The starting design was a helical minibinder of 93 residues, modelled against the anti-sigma F factor antagonist from Clostridia. All structures and binding outcomes here came from computation, not experiment.

Target sequence: MALQLEKRDRSLIAFIDGELDHHCAASIRETLDSAYQQAQIKNLILDFSKLTFMDSSGIGVIIGRYKMVQAGKGKMLITGISANVLRLLTLSGIHKIIPIVNNVETALKTV

Starting design: PPESVEEVEEAVDEIDVDALDYDSAVRRYTQLIRGLGLPRFTATQAQELRDYGEVVAEHQGPDALRRVKRFLIEQLREFLARLRRRRRRRRRR

Modelled complex:
């Protein structure tokens, strides 16, 4: 699992490569929270284009970050999803909570 | 002592998910994961799963919790299957 971060304007963009599961959830949470709290970041964009697997710990990371971003009155979006990841987000109900857009460029225009 | 993946899978199969409310399902999930000796499942993670139920109920109504608790247990099954495959590969050396 690899996590790459970019800052563009007031948005933090996180690219998750590999698995978001029980093994890495704590590390991803810590890294995202530290980066989100630095500078004048307001929005969070999660790019799942290289995400291969996600379990309930991954759902927890997503929901915790959603609550954090909502408390700061920012916007959170998910992008870059495969058909399998979309099915998972749909079954979990996340698709009705967090907007899903095609790519990072579109997400940046939406925030 | 830690339970085997197979023992936890049997326990998961015995869960009557429809008889559990969402908070009880999260507690059972937490108990089972911790039984494997996976100390990375923290109190923060358990709270996030409780928050997940709250957020889903707010956006989709409380009836959605029936689907979400089933989803939670199924994702546990998938995690266990992946863990079982990893442990069998290590034993084949």
């Amino acid at each position: 699992m690899a996590l790459q971060l970019e800052k563009r304007d007031r948005s933090l963009i996180a690219f998750i490569d590999g698995e978001l599961d029980h093994h890495c959830a704590a590390s991803i949470r810590e890294t995202l929270d530290s980066a989100y709290q630095q500078a004048q970041i307001k929005n969070l964009i999660l790019d799942f284009s290289k995400l291969t697997f996600m379990d309930s710990s991954g759902i927890g990371v997503i929901i915790g970050r959603y609550k954090m971003v909502q408390a700061g009155k920012g916007k959170m979006l998910i992008t870059g999803i495969s058909a399998n990841v979309l099915r998972l987000l749909t079954l979990s109900g996340i698709h009705k909570i967090i907007p899903i857009v095609n790519n990072v460029e579109t997400a940046l225009k939406t925030v | 002592p830690p339970e085997s993946v197979e023992e936890v899978e049997e326990a998961v199969d015995e869960i009557d998910v429809d008889a559990l409310d969402y908070d009880s399902a999260v507690r059972r999930y937490t108990q089972l994961i911790r039984g494997l000796g996976l100390p990375r499942f923290t109190a923060t993670q358990a709270q996030e799963l409780r928050d997940y139920g709250e957020v889903v109920a707010e956006h989709q109504g409380p009836d959605a919790l029936r689907r979400v608790k089933r989803f939670l247990i199924e994702q546990l099954r998938e995690f266990l299957a992946r863990l079982r495959r990893r442990r069998r590969r290590r034993r084949r050396r």

The binder met the target mainly through helices 3 and 4. Its Tyr52, Val55 and Phe71 covered a largely hydrophobic patch that included target Ile59, Ile63, Tyr66, Leu88, Leu91 and Ile97. Around this patch, binder Glu48 formed salt bridges with target Arg29 and Arg65, binder Asp51 with target Lys67, and binder Arg82 with target Glu19. Each variant was made from, and compared with, the template, meaning the best design so far.

## Variant 1

With I33H, T44Y and R82N, the binder was predicted to bind more weakly. In helix 4, the short, neutral Asn82 lost arginine's salt bridge to target Glu19 and only grazed target Phe53, a plausible cost. Binder Tyr44 lay against target Arg29 as threonine had, while binder His33 gave up a marginal contact with target His22.

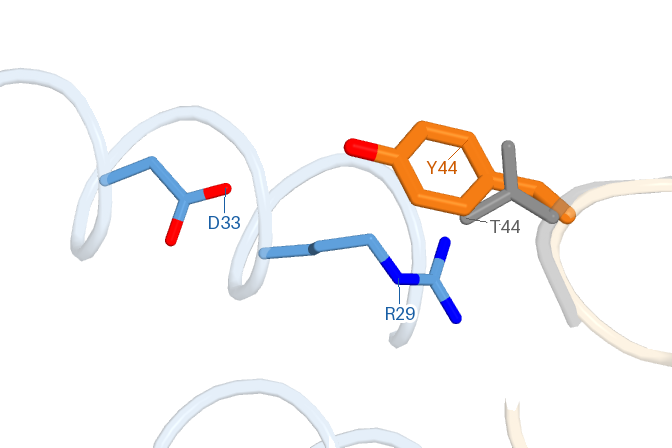
T44Y beside target Arg29 and Asp33, with the old side chain gray, the new one orange and target residues blue. Each close-up shows one of several predicted models, with close polar atoms joined by dashes; the text counts only contacts that most of the models share.

## Variant 2

R67S left predicted affinity about the same. The swap removed a hydrogen bond from helix 4 to the backbone of target Leu91, while binder Leu38 and Pro39 gained contacts with target His22. The bond was apparently dispensable or compensated.

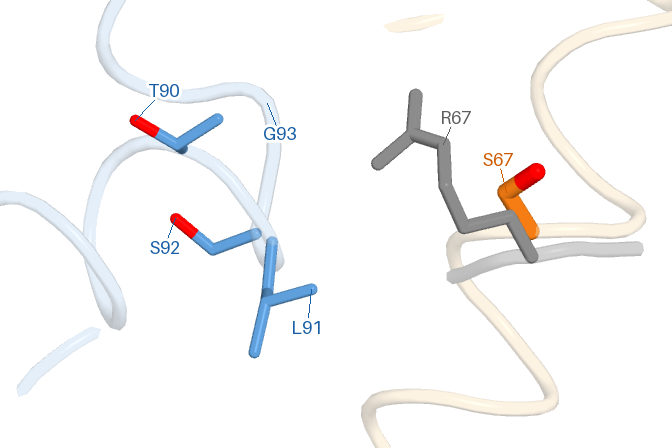
R67S near target Thr90, Leu91, Ser92 and Gly93.

## Variant 3

F71H, F79Y and R86Y, all in helix 4, came out level in the prediction. The smaller His71 kept target Leu91 and Ser92 but lost Ile59 and Leu88. Binder Tyr79 gained a hydrogen bond to target His23 as position 86 lost one, so gains may have offset losses.

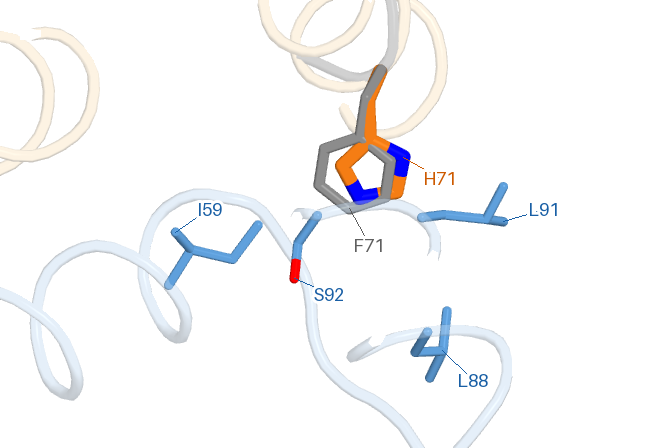
F71H among target Ile59, Leu88, Leu91 and Ser92.

## Variant 4

Little change in affinity was expected from R40Q, Q45W and F79Y. In helix 3, Trp45 rested on target Ser57 and hydrogen-bonded to Ser56, replacing glutamine's bond to Ser57. Binder Gln40 settled against target His22, which Tyr79 touched as phenylalanine had.

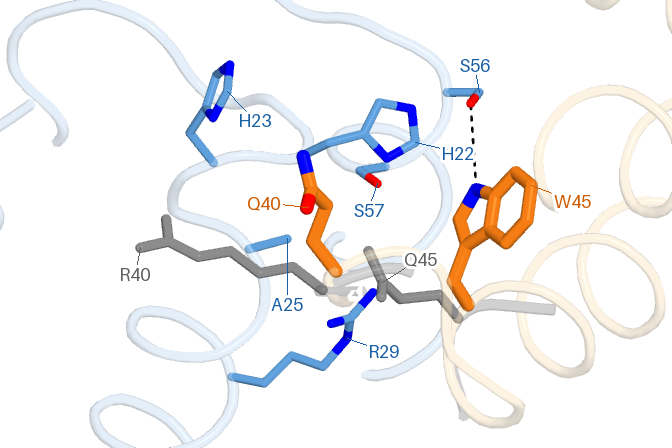
Q45W and R40Q near target His22, Arg29, Ser56 and Ser57.

## Variant 5

The combination of R40H, L72F and F79L was expected to reduce affinity. None of the new side chains held a lasting contact. Positions 40 and 72 had been only marginally engaged, so losing the binder's Phe79 ring against target His22 was a likely contributor.

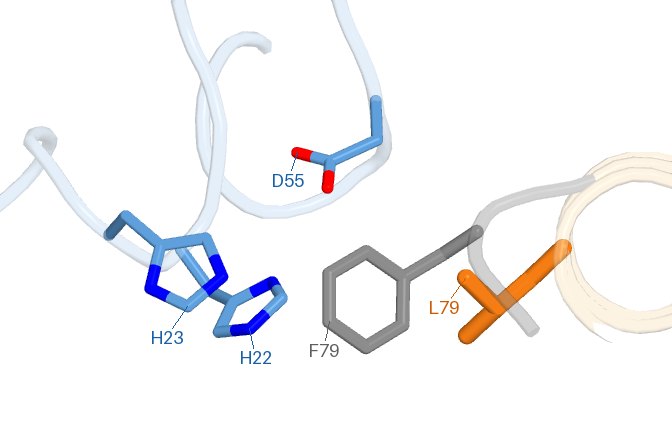
F79L near target His22, His23 and Asp55.

## Variant 6

F41V, E48H and R82K came out behind in the prediction. Binder His48 lay over target Gly60 and Gly64 but lacked glutamate's salt bridges to Arg29 and Arg65, and binder Val41 lost target His22. Since binder Lys82 still paired with target Glu19 and added Asp21, the missing charge at 48 seemed the likelier cause.

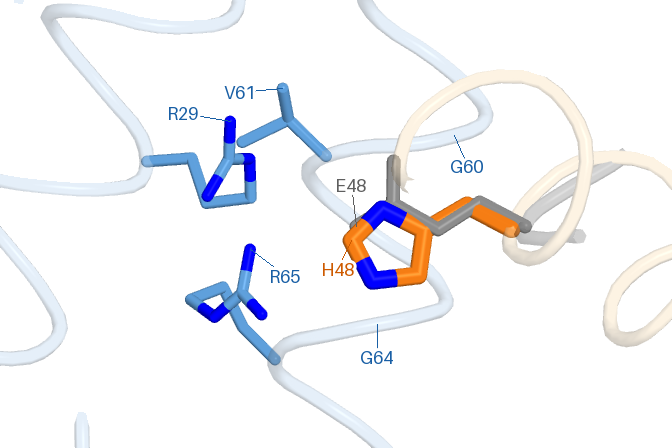
E48H near target Arg29, Gly60, Gly64 and Arg65.

## Variant 7

Q75Y alone was predicted to weaken binding. Glutamine had hydrogen-bonded from helix 4 to the backbone of target Met54, whereas tyrosine leaned on target Leu88. The new hydrophobic contact apparently did not make up for a well-placed amide.

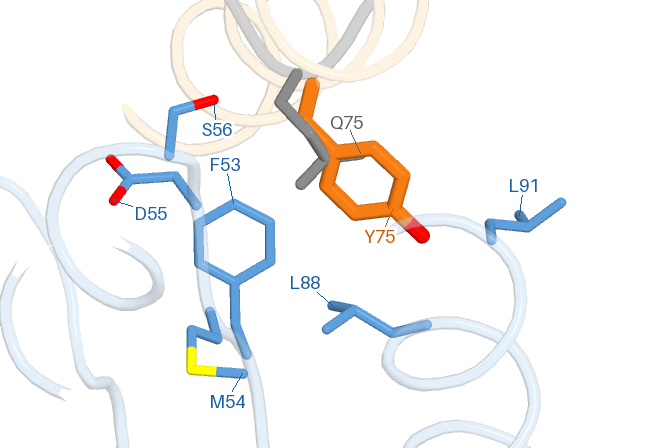
Q75Y near target Met54, Asp55, Ser56 and Leu88.

## Variant 8

A variant carrying E48R, F71I and R86Y was predicted to bind far more weakly. Its placement on the target was too uncertain to read contacts from. A positive charge facing target Arg29 and Arg65 could have been repulsive, and binder Ile71 lacked the ring that had covered the hydrophobic patch.

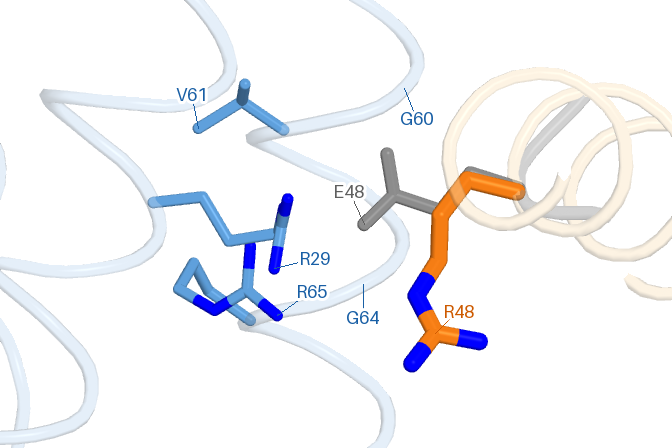
E48R near target Arg29, Gly60 and Arg65.

## Variant 9

L38F was expected to enhance affinity and became part of the template. Neither side chain at this position, in the loop before helix 3, touched the target consistently, so the contacts did not explain the gain.

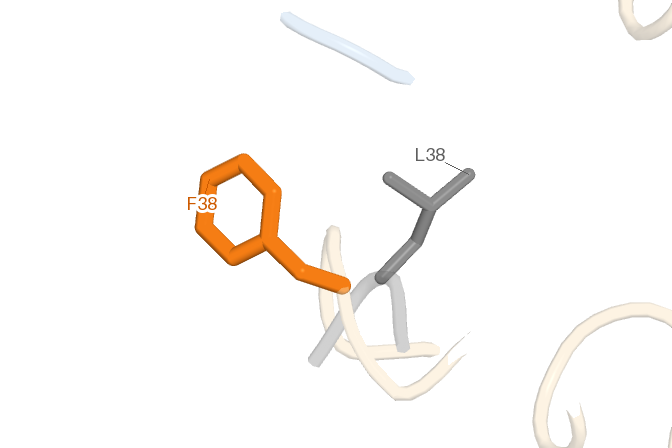
L38F, with no target residue close enough to be drawn.

## Variant 10

Q45L made no clear difference to predicted binding. Leucine sat against target Ser57, which glutamine only brushed in the current template. Contacts shifted both ways elsewhere: binder Phe38 reached target His23, while binder Val55 lost target Ile63.

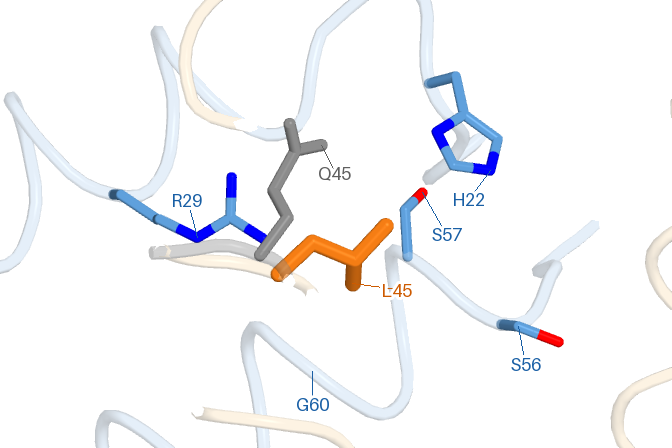
Q45L near target His22, Arg29, Ser56 and Ser57.

## Variant 11

F71W, Q75H and F79I came out far behind in the prediction. The bulkier Trp71 traded target Leu88 for Ser56, and binder Ile79 lost target His22 and His23. Binder Arg67 also came near the like-charged target Lys96. Binder His75 kept the bond to the target's Met54 backbone, so that bond alone could not preserve predicted affinity.

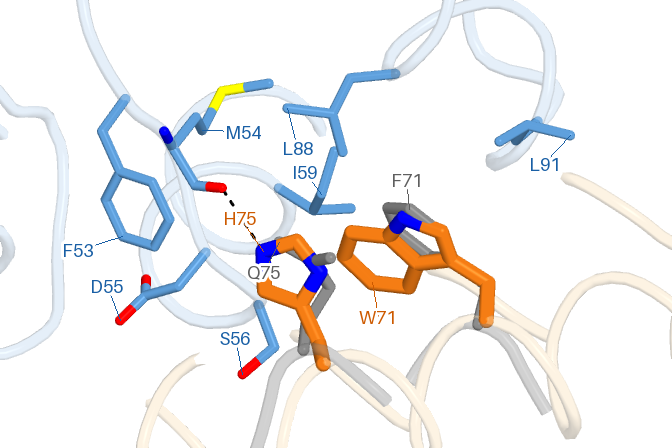
F71W and Q75H near target Met54, Ser56, Ile59 and Leu88.

## Variant 12

The prediction for T42A was essentially unchanged. Neither residue at this helix 3 position engaged the target. Binder Gln45 gained hydrogen bonds to target Ser56, while binder Glu48 lost its salt bridge to target Arg65.

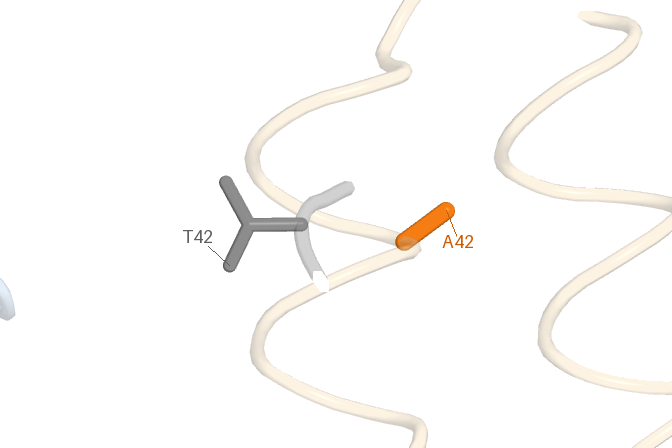
T42A, with the old binder laid onto the new pose and no target residue close enough to be drawn.

## Variant 13

Together, Y29D, Q75D and R82E were expected to reduce affinity sharply. Binder Asp29, in helix 2, lost target Ser56, and binder Glu82 lost target Glu19 and Phe53. Binder Asp75 hydrogen-bonded to target Ser56 instead of Met54 and lay against Asp55. Acids probably suited this already acidic stretch of the target poorly.

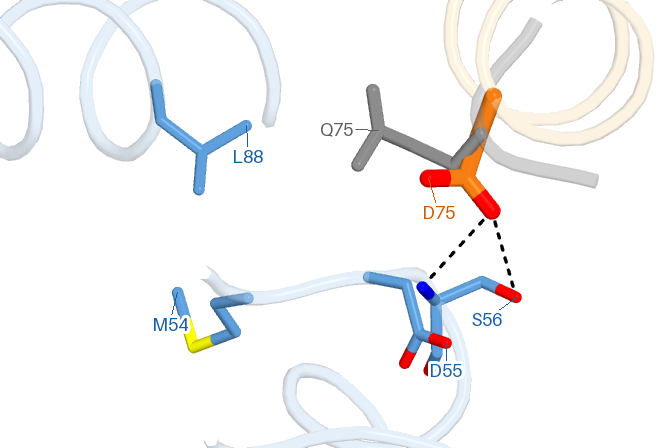
Q75D near target Met54, Asp55 and Ser56.

## Variant 14

With E78V, predicted affinity held steady. Valine met target Phe53 from helix 4 just as glutamate had, suggesting that this contact needed no charge.

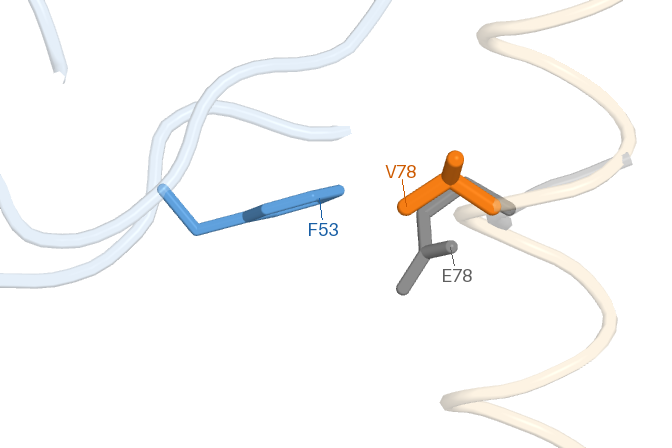
E78V beside target Phe53.

## Variant 15

P39S, V55A and Q60M roughly tied with the template in the prediction. In helix 3, the small Ala55 kept target Ile97 but lost Ile63 and Tyr66. Binder Met60 rested on target Gly93 and Lys96 without glutamine's backbone hydrogen bond, and binder Ser39 stayed clear of the target. New contacts from binder Phe79 to target Phe53 and Asp55 may have compensated.

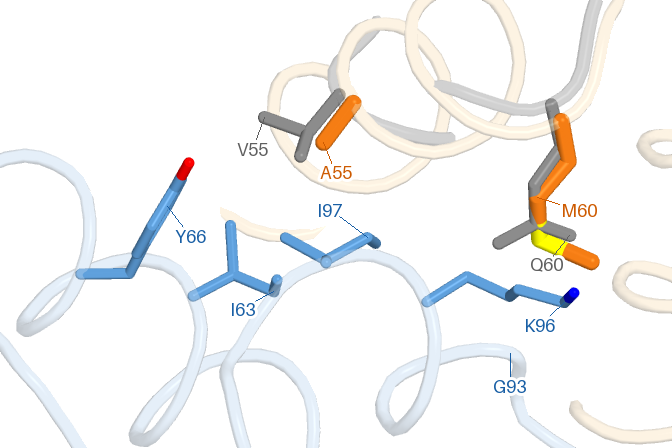
Q60M and V55A near target Ile63, Tyr66, Gly93, Lys96 and Ile97.

## Variant 16

The binder with Q45L, V55I and L72I was predicted to bind more tightly, and all three swaps entered the template. Binder Ile72, in helix 4, nestled against target Ser56 and hydrogen-bonded to it through its own backbone, where leucine had made only slight contact. Binder Ile55 kept target Tyr66 and Ile97 and exchanged Ile63 for Lys67. Binder Leu45 again met target Ser57, but it had been neutral alone, which pointed to the isoleucines or the combination.

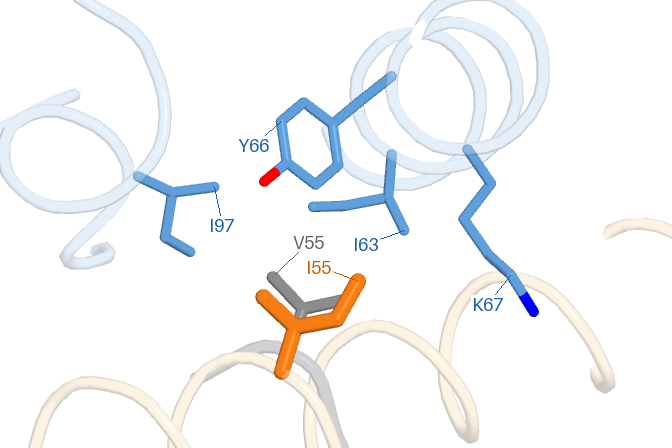
V55I near target Ile63, Tyr66, Lys67 and Ile97.

## Variant 17

L83N was predicted to bind about as well as the template. Asparagine turned a glancing contact between helix 4 and target His23 into a hydrogen bond, which may have done little more than replace bonds to water.

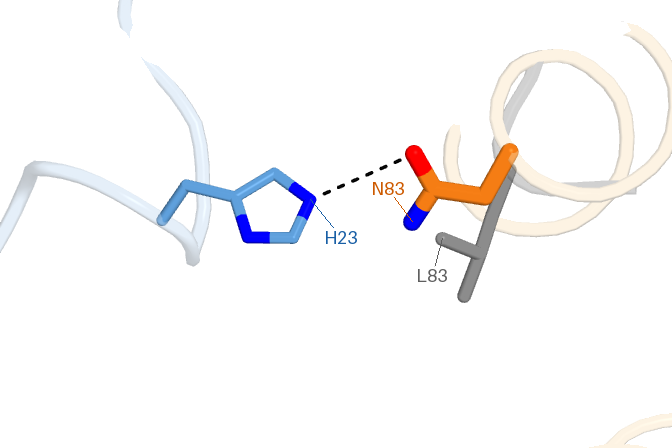
L83N beside target His23.

## Variant 18

F41G, Q60E and K69A came out ahead in the prediction and were carried forward. Binder Glu60 exchanged a hydrogen bond to the target's Gly93 backbone for a salt bridge with Lys96, a plausible source of the gain, though it was not tested alone. Binder Phe41 had already lost its hold on the target, and Gly41 merely skimmed target Arg29. Position 69 stayed out of contact, while binder Ile55 gained target Ile63.

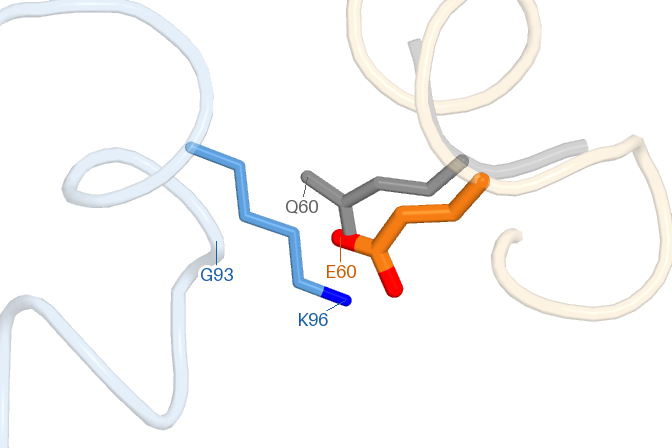
Q60E near target Gly93 and Lys96.

## Variant 19

R86F was expected to leave affinity much as it was. Phenylalanine gave up arginine's salt bridges to target Glu19 and Asp21 and its hydrogen bond to His23. These links, far along helix 4, apparently contributed little.

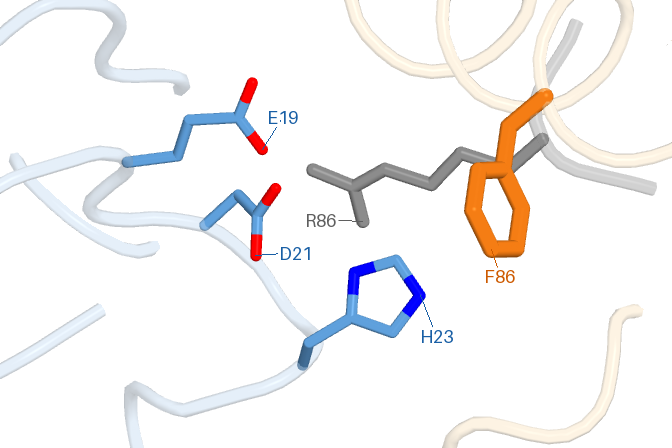
R86F near target Glu19, Asp21 and His23.

## The resulting design

Variant 18 was the best overall, carrying L38F, F41G, Q45L, V55I, Q60E, K69A and L72I. It was predicted to bind far more tightly than the starting design, with a confidently modelled interface in which binder Phe38 lay against target His22 and His23.

Final design: PPESVEEVEEAVDEIDVDALDYDSAVRRYTQLIRGLGFPRGTATLAQELRDYGEIVAEHEGPDALRRVARFIIEQLREFLARLRRRRRRRRRR

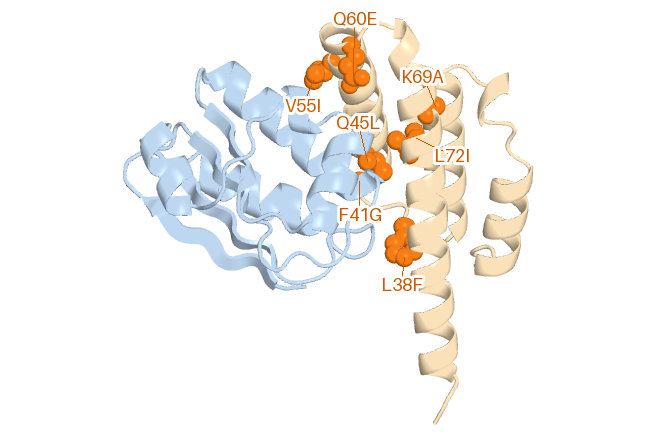
The whole final complex, with the target pale blue, the binder pale orange and side chains that differ from the start as orange spheres.

## What the target wanted

The predictions favored nonpolar cover for the patch around target Ile59, Ile63, Leu91 and Ile97, supplied by binder Tyr52 (never varied), Ile55 and Phe71. At binder position 71, histidine was tolerated in one combination, while isoleucine and tryptophan appeared only in variants that fell far behind. Near target His22 and His23, the predictions favored phenylalanine at binder position 38 and an aromatic ring at 79, where variants with leucine or isoleucine fell behind. Beside target Met54 and Ser56, they favored binder Gln75 and Ile72.

Charges in the best design complemented the target: binder Glu48, Asp51 and Glu60 faced target Arg29 and Arg65, Lys67, and Lys96 respectively, and binder Arg82 faced target Glu19. The predictions argued against removing or reversing the charge at 48 or 82, and against an acid or ring at 75, although only L38F and Q75Y shifted the outcome as lone swaps. Binder positions 42, 45, 67, 78, 83 and 86 each accepted a single swap with little predicted effect, so a visible hydrogen bond or salt bridge did not always mark a position worth protecting.